The target is a DUF6299 domain-containing protein from Streptomyces: MTETVTVDAPARLAADGNVTVSGTYRCADSKGPTFVSSSIGQKDSTNRYAIGGTVAECDGKVHRWENKSKPAPATLKRGKADVEATIVELRPMEGLGGLPLPHFHAALKKNVTLSKA

The starting design is an 86-residue minibinder: DIYEFFKGRGFDIEELLEEAEEIAKELEFTEEEKKRAIEAIIKFLERLEKEKDEEYIRRSMNTLKNILRPILEVRKEIFEEERKRQ

The two are predicted to dock like this:
Amino acid sequence: MTETVTVDAPARLAADGNVTVSGTYRCADSKGPTFVSSSIGQKDSTNRYAIGGTVAECDGKVHRWENKSKPAPATLKRGKADVEATIVELRPMEGLGGLPLPHFHAALKKNVTLSKA
Amino acid sequence: DIYEFFKGRGFDIEELLEEAEEIAKELEFTEEEKKRAIEAIIKFLERLEKEKDEEYIRRSMNTLKNILRPILEVRKEIFEEERKRQ
Repeated sequence: MTETVTVDAPARLAADGNVTVSGTYRCADSKGPTFVSSSIGQKDSTNRYAIGGTVAECDGKVHRWENKSKPAPATLKRGKADVEATIVELRPMEGLGGLPLPHFHAALKKNVTLSKA
Repeated sequence: DIYEFFKGRGFDIEELLEEAEEIAKELEFTEEEKKRAIEAIIKFLERLEKEKDEEYIRRSMNTLKNILRPILEVRKEIFEEERKRQ
């Protein structure tokens, strides 16, 4: 079984500053809480902006994900951008008080257009 | 010490922990649950500080920032299950 995460083009920038990124995912054999994590960046900036996270169902079926967040200020603009999306499982480790470490099921970094929402 | 390590890599631990406390308050953690959750985050960062793979460190920190709320939501469920067993 192939685990995958995809990113839709375009990503959306709303007038209020909210950024929406979306796509599909498929995962299996998860032993703990699992999420689709995403971030967005632009070539003219050294900063990457976290765009939320979605709880993932790792049942072998294809699902959609959508993350929406209002990142820091107006440094993002319409045009070329890149999105990194990961399927990440949090697996408990001994000695961490129950806080698990990340285990990555899939990752994709994709060039997109950040378009008017 | 972890504060300087991560700040040198572009991550503000104070800001992260403040956000974690804010989320814990919204999720109605008890003071003890909040303390335990914050301590667990700090221990995770201490382990990450010892990693040699810089890409893994970057990905892990970005991921932690990206999904902090879901992480705490799951942690709250664990705390609630612990109380049921008491």

The site has two parts. One is a face of target strands, where small residues (S37, S39, A50, G52) lie beside hydrophobic ones (F35, V88, L90, F104), with the charged R48, E84 and K109 nearby. The other is a greasy, glycine-rich target loop from M93 to L99, which runs into P100, L101 and P102. The binder's helix 4 lies across the strands, while helix 3 meets the loop.

All structures and binding effects here come from computation, not experiment. Each mutant is a change to the binder, judged against the parent sequence, meaning the best design up to that point.

## Mutant 1: A40->G + F44->Y

The predicted affinity conferred by A40->G + F44->Y exceeds that of the parent sequence. Both positions are on helix 3. A40 rests against target L99, whereas glycine only grazes L96 and L99. Tyrosine keeps the hold that phenylalanine has on target L101 and P102, and adds a hydroxyl to the ring. These contacts offer no clear reason for the gain, and neither mutation can claim it alone. Both are carried forward.

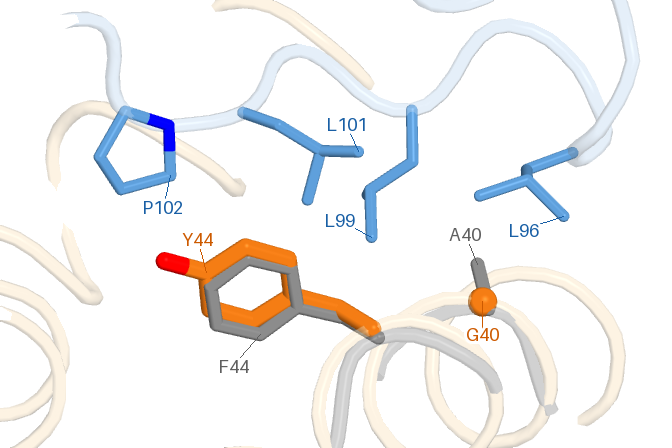
A40->G + F44->Y near target L96, L99, L101 and P102, with the old binder laid onto the new pose, old side chains in gray, new in orange and target residues in blue. Each close-up shows one of several predicted models, with close polar atoms joined by dashes; some don't hold up in repeat predictions, and the text doesn't count them.

## Mutant 2: R58->T

After R58->T, the binder is predicted to hold the target about as tightly as the parent sequence does. This helix 4 arginine sits near target K109, another positive charge. Threonine removes that pairing and only brushes target R48, while binder N66 gains a hydrogen bond to the backbone of target G52. The changes look helpful but bring no clear advantage, so the parent sequence stays.

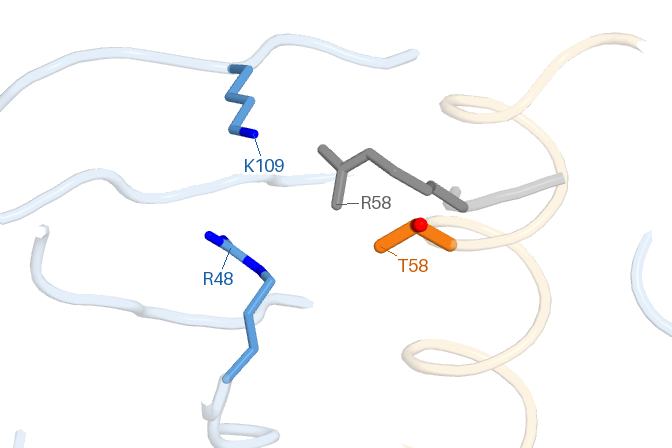
R58->T with target R48 and K109.

## Mutant 3: N62->V + I67->V

The N62->V + I67->V mutant's affinity is estimated to be higher than that of the parent sequence. On helix 4, N62 hardly reaches target R48 and E84, but valine settles against target S39. Shortening residue 67 moves its contact from target V88 to F35 and L90. Binder N66 gains the hydrogen bond to target G52, though binder K43, R59 and T63 lose some packing.

Compact hydrophobic side chains may seat the helix better on the strands. The two valines enter the parent sequence together.

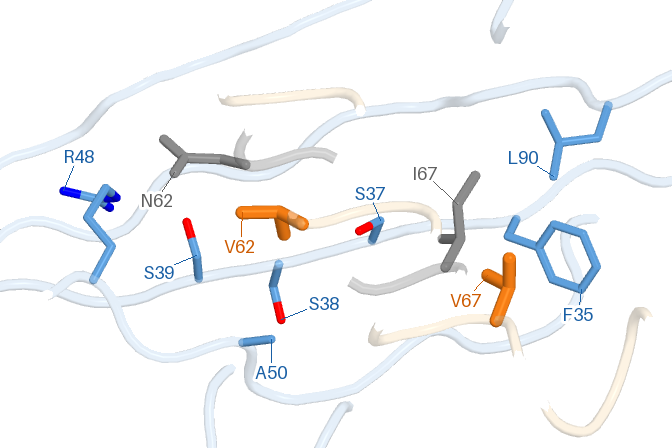
N62->V + I67->V with target F35, S37, S38, S39, R48, A50 and L90.

## Mutant 4: R58->T

R58->T in this updated binder is expected to raise affinity for the target. Here R58 forms a salt bridge with target E84, but also lies close to the positive charges of both R48 and K109. Threonine gives up the bridge and keeps contact with target R48 without the repulsion. Helix 3 also engages the target loop more fully, at M93, E94 and L96.

The mutation is kept. It probably matters now because the arginine's surroundings have shifted: a mutation that is neutral in one parent sequence can help in another.

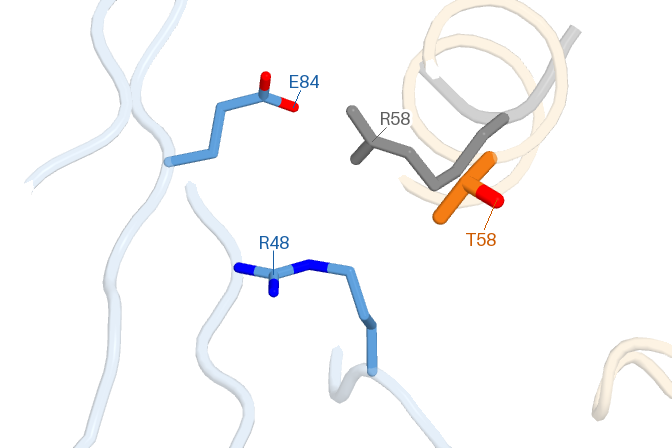
R58->T with target R48 and E84.

## Mutant 5: K43->Y + Y44->T

The computed affinity conferred by K43->Y + Y44->T trails that of the parent sequence by a wide margin. Y44 spans target M93, L96, L101 and P102, while threonine merely skims L99 and L101. The new tyrosine at 43 is no substitute, touching target L96 less than lysine does. Binder R47 also loses its grip on the loop, and binder E55 its salt bridge to target K109. Removing the ring at 44 is a likely cause, and the pair is dropped.

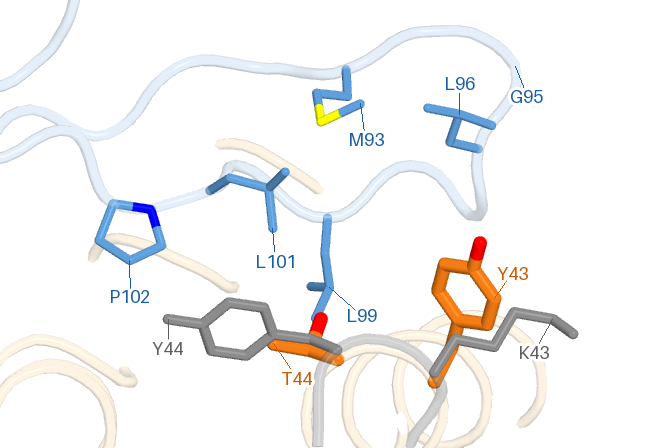
K43->Y + Y44->T with target M93, G95, L96, L99, L101 and P102.

## Mutant 6: I71->L

After I71->L, the modelled binder holds the target more loosely than the parent sequence does. On helix 4, I71 reaches target L90, L99 and P100, linking strands and loop. Leucine loses L90, and binder Y44 slips from target M93 and L96. Since the two side chains match in size and are similarly hydrophobic, the position of the branch seems to matter. Isoleucine stays.

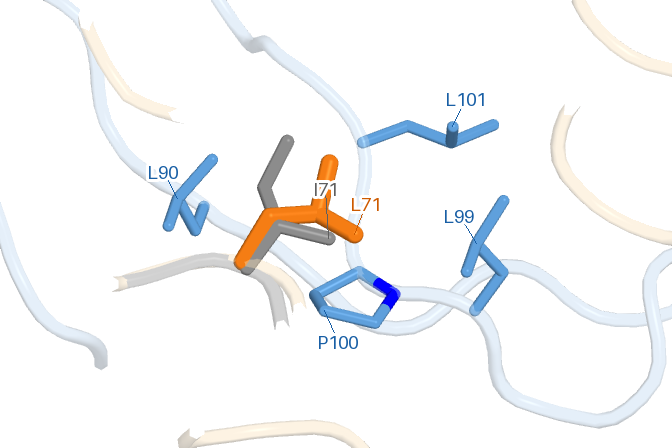
I71->L with target L90, L99, P100 and L101.

## Mutant 7: E55->A + T63->G

The E55->A + T63->G mutant's affinity is estimated to be close to that of the parent sequence. On helix 4, E55 is attracted to target K109 but sits near the negative E84, so alanine may remove a benefit and a penalty together. Glycine gives up T63's packing against target V88, P102 and F104, while binder R59 picks up target A107. The contacts do not show why that loss costs so little. Neither mutation is kept.

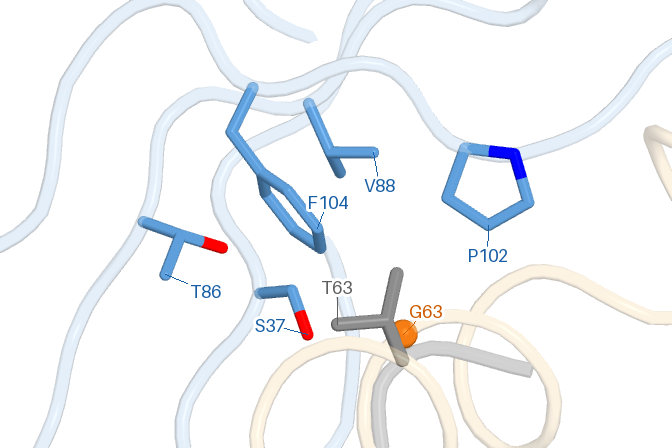
T63->G with target S37, T86, V88, P102 and F104.

## Mutant 8: I41->L + S60->T + R75->F

I41->L + S60->T + R75->F is expected to raise the binder's affinity. On helix 3, leucine turns a glancing contact with target L99 into real packing. On helix 4, phenylalanine lies along target G97 through P100. It cannot make R75's hydrogen bond to the G97 backbone, but binder R36 takes that over. Residue 60 remains at the fringe of target F104, and binder L64 gains contact with target P102.

A snugger hydrophobic fit around the loop is a plausible explanation, though the credit cannot be divided. All three mutations are carried forward.

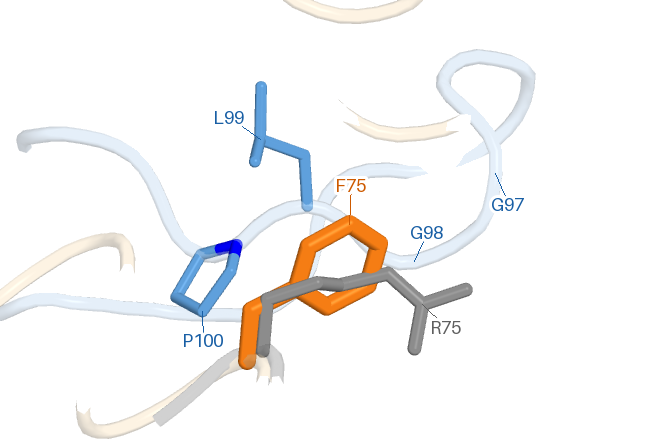
R75->F with target G97, G98, L99 and P100.

## Mutant 9: R47->L + K65->I + F75->Q

The predicted affinity conferred by R47->L + K65->I + F75->Q roughly equals that of the parent sequence. Leucine at 47 largely lets go of target L96, and glutamine at 75 keeps target L99 and P100 but not G97 and G98. Meanwhile, isoleucine at 65 on helix 4 makes firmer contact with target A50. Gains and losses may cancel, and the parent sequence is unchanged.

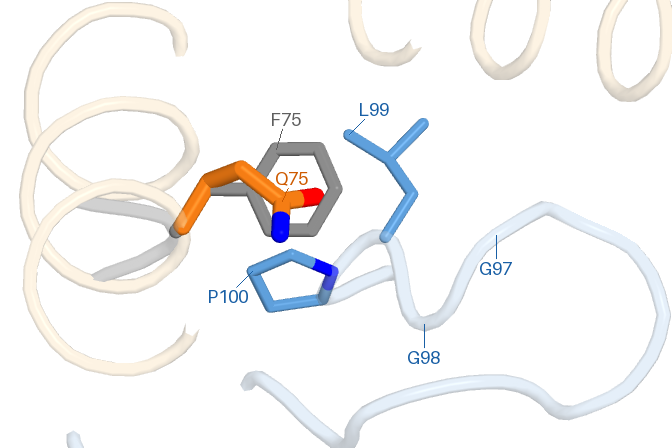
F75->Q with target G97, G98, L99 and P100.

## Mutant 10: Y44->I

After Y44->I, the binder is predicted to hold the target more loosely than the parent sequence does. Isoleucine meets target L99 and L101 but misses M93, L96 and P102. Binder R36, R59 and F75 lose some packing too. Hydrophobicity alone seems insufficient here, probably because a broad, flat ring covers the loop in a way that a short branched chain cannot. Tyrosine stays.

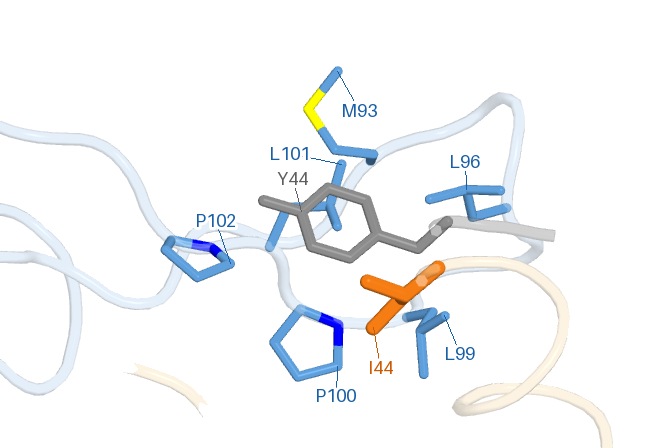
Y44->I with target M93, L96, L99, P100, L101 and P102.

## Mutant 11: Y44->F

The Y44->F mutant's affinity is estimated to be close to that of the parent sequence. Phenylalanine, the starting residue, still covers target M93, L96 and L101, losing only P102. This suggests that the ring does the work and that the hydroxyl adds little in this setting. The reversion is not adopted.

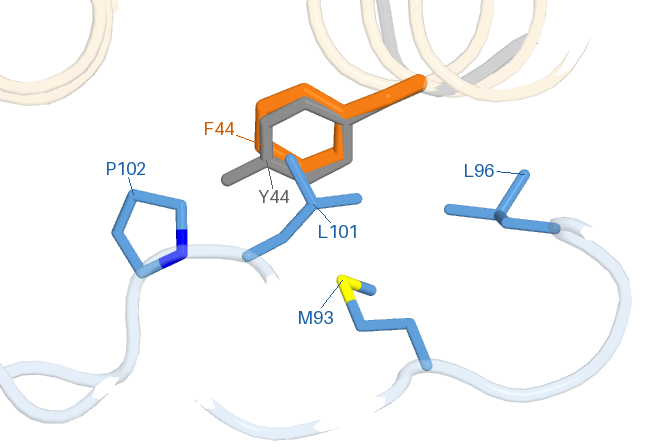
Y44->F with target M93, L96, L101 and P102.

## Mutant 12: R47->N + T63->L

R47->N + T63->L is expected to lower affinity sharply. Asparagine at 47 scarcely reaches target L96. Leucine at 63 meets the same target residues as threonine (V88, P102 and F104), yet binder R36 loses its hydrogen bond to target G97, and binder Y44 loses target M93.

Mutant 9 tolerates a weaker contact at 47, so extra bulk at 63 may be shifting the binder on the strands. That remains an inference, since neither mutation is tested alone. Both are dropped.

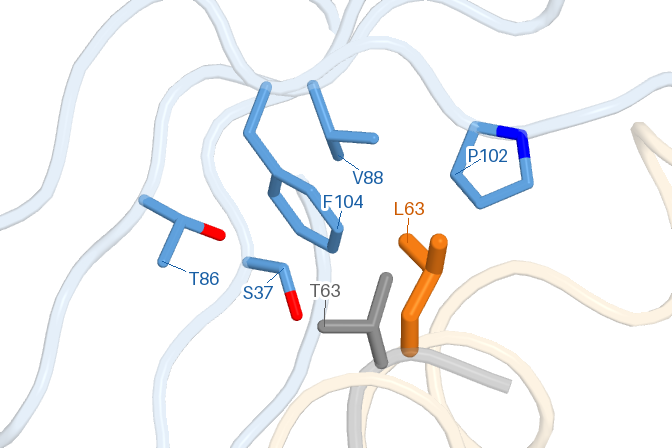
T63->L with target S37, T86, V88, P102 and F104.

## Mutant 13: V67->D

The computed affinity conferred by V67->D falls far below that of the parent sequence. Aspartate still lies against target F35 and even adds a hydrogen bond to target S37, while binder L41 and T58 lose their packing. Burying a charge beside an aromatic ring means stripping away its water, a cost that the hydrogen bond probably cannot repay. Valine stays.

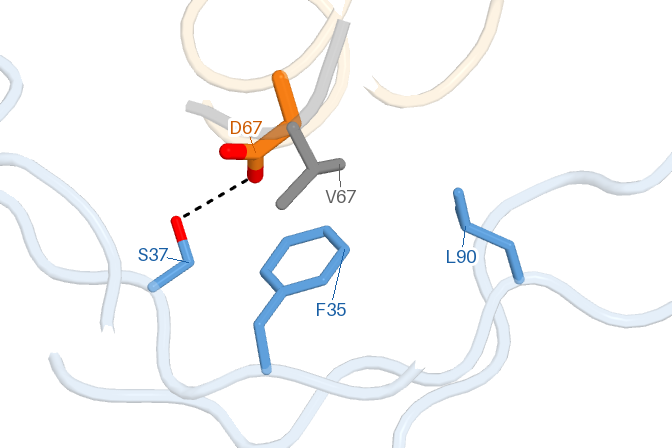
V67->D with target F35, S37 and L90.

## Mutant 14: K65->V + N66->S + V74->L

After K65->V + N66->S + V74->L, the modelled binder holds on about as tightly as the parent sequence does. N66 hydrogen-bonds to target S37 and the backbones of S38 and G52, and serine retains only the G52 bond. Valine at 65 sits more firmly on target A50, which may compensate. Further along helix 4, leucine at 74 meets target P33 and P100 just as valine does. None of these is carried forward.

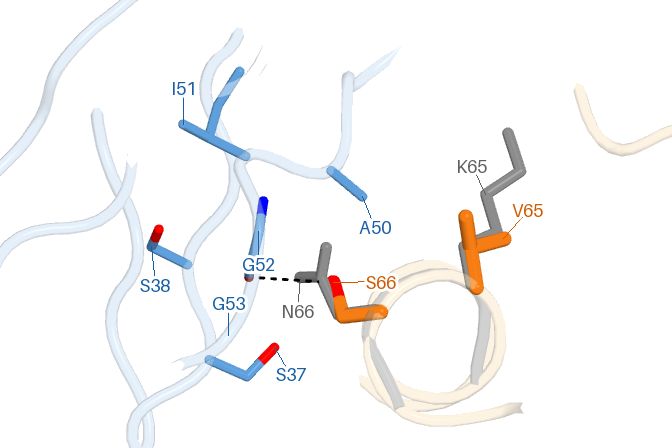
K65->V + N66->S with target S37, S38, A50, I51, G52 and G53.

## Mutant 15: V62->A + N66->A + I71->A

The V62->A + N66->A + I71->A mutant's affinity is estimated to be much lower than that of the parent sequence. Residue 62 loses its seat on target S39, residue 66 loses its hydrogen bonds, and residue 71 keeps target L90 but not L99 or P100. Alanine suits a helix, but appears too short to maintain this face of helix 4. The individual costs cannot be separated, and the set is discarded.

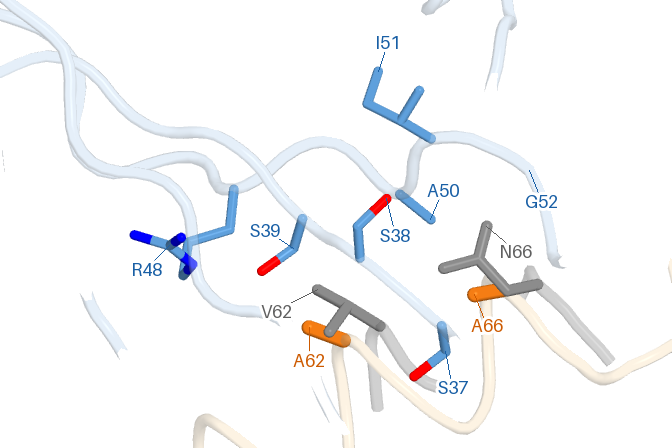
V62->A + N66->A with target S37, S38, S39, R48, A50, I51 and G52.

## Mutant 16: V62->I + K65->R

V62->I + K65->R is expected to leave affinity essentially intact. Isoleucine keeps target S39 and extends to R48 and A50, and arginine leans on target A50 more than lysine does. There seems to be room for larger side chains here, but the added contact brings no clear reward. The parent sequence stays.

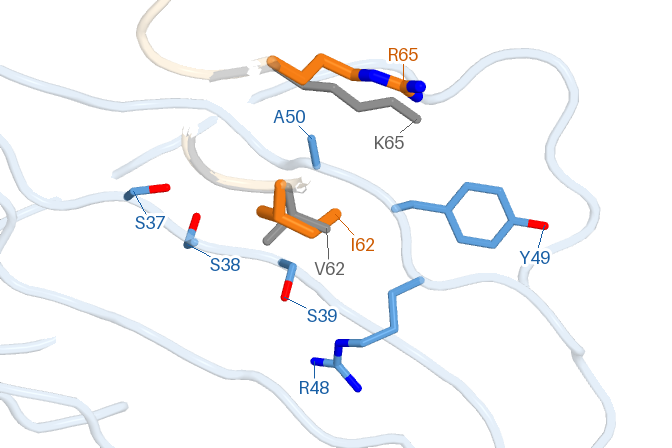
V62->I + K65->R with target S37, S38, S39, R48, Y49 and A50.

## Mutant 17: Y56->L + F75->L

The predicted affinity conferred by Y56->L + F75->L is about equal to that of the parent sequence. On helix 4, leucine at 56 preserves the contact with target F104. Leucine at 75 holds target L99 and P100 while giving up G97 and G98, much as glutamine does in mutant 9. Neither position appears to require a ring, but the pair is not adopted.

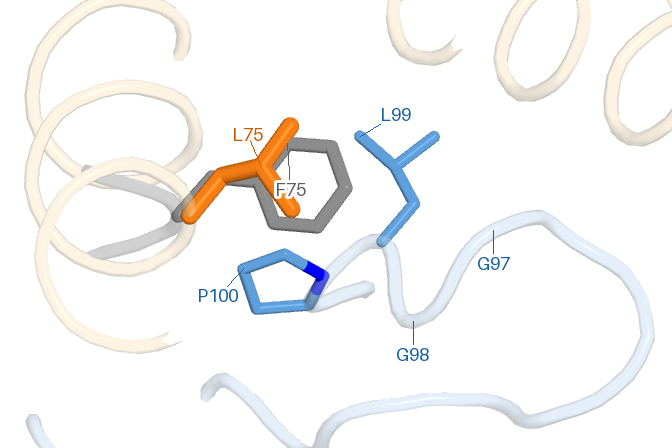
F75->L with target G97, G98, L99 and P100.

## Mutant 18: Y44->F + L64->M

After Y44->F + L64->M, the binder is predicted to grip the target about as tightly as the parent sequence does. Phenylalanine again covers target M93, L96 and L101 without P102. Methionine at 64 on helix 4 keeps target P102 and adds L101. Both swaps preserve the hydrophobic character of the patch, which may be why little changes. The parent sequence is retained.

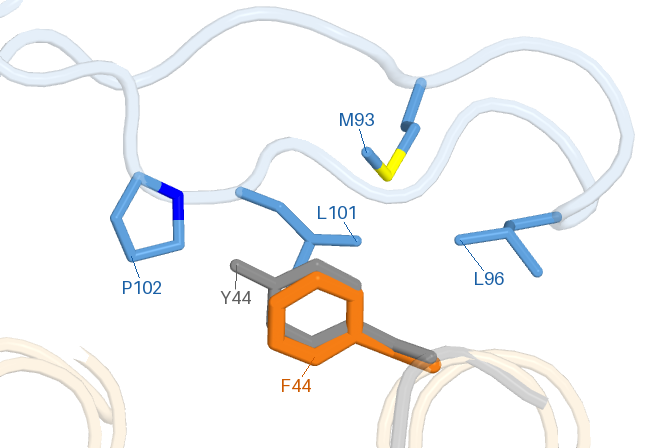
Y44->F with target M93, L96, L101 and P102.

## The resulting design

The best design overall is mutant 8: DIYEFFKGRGFDIEELLEEAEEIAKELEFTEEEKKRAIEGLIKYLERLEKEKDEEYITRTMVTLKNVLRPILEVFKEIFEEERKRQ

It carries A40->G + I41->L + F44->Y + R58->T + S60->T + N62->V + I67->V + R75->F. Its predicted binding is far better than that of the starting design, and its interface is modelled with confidence.

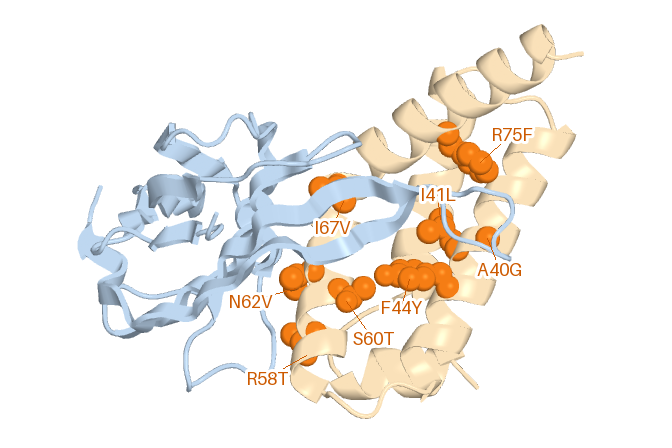
The whole final complex, with the target in pale blue, the binder in pale orange and side chains that differ from the start as orange spheres.

## What this target wants

At the target loop, the predictions favor an aromatic ring at binder position 44, either tyrosine or phenylalanine, spread over target M93, L96 and L101. They prefer isoleucine to leucine at 71, where it bridges target L90, L99 and P100. Binder L41 and F75 belong to a favorable combination around target L99, although glutamine and leucine are tolerated at 75 alongside other mutations.

On the strands, they favor compact hydrophobic residues at binder positions 62 and 67, against target S39 and F35. A hydrogen-bonding side chain at 66 appears useful, and once the two valines are present, neutral threonine is preferred to arginine at 58. Binder positions 56, 65 and 74 look more forgiving.

The predictions argue against a negative charge at binder position 67, a non-aromatic residue at 44, and trimming 62, 66 and 71 to alanine together. With less certainty, they also discourage extra bulk at 63.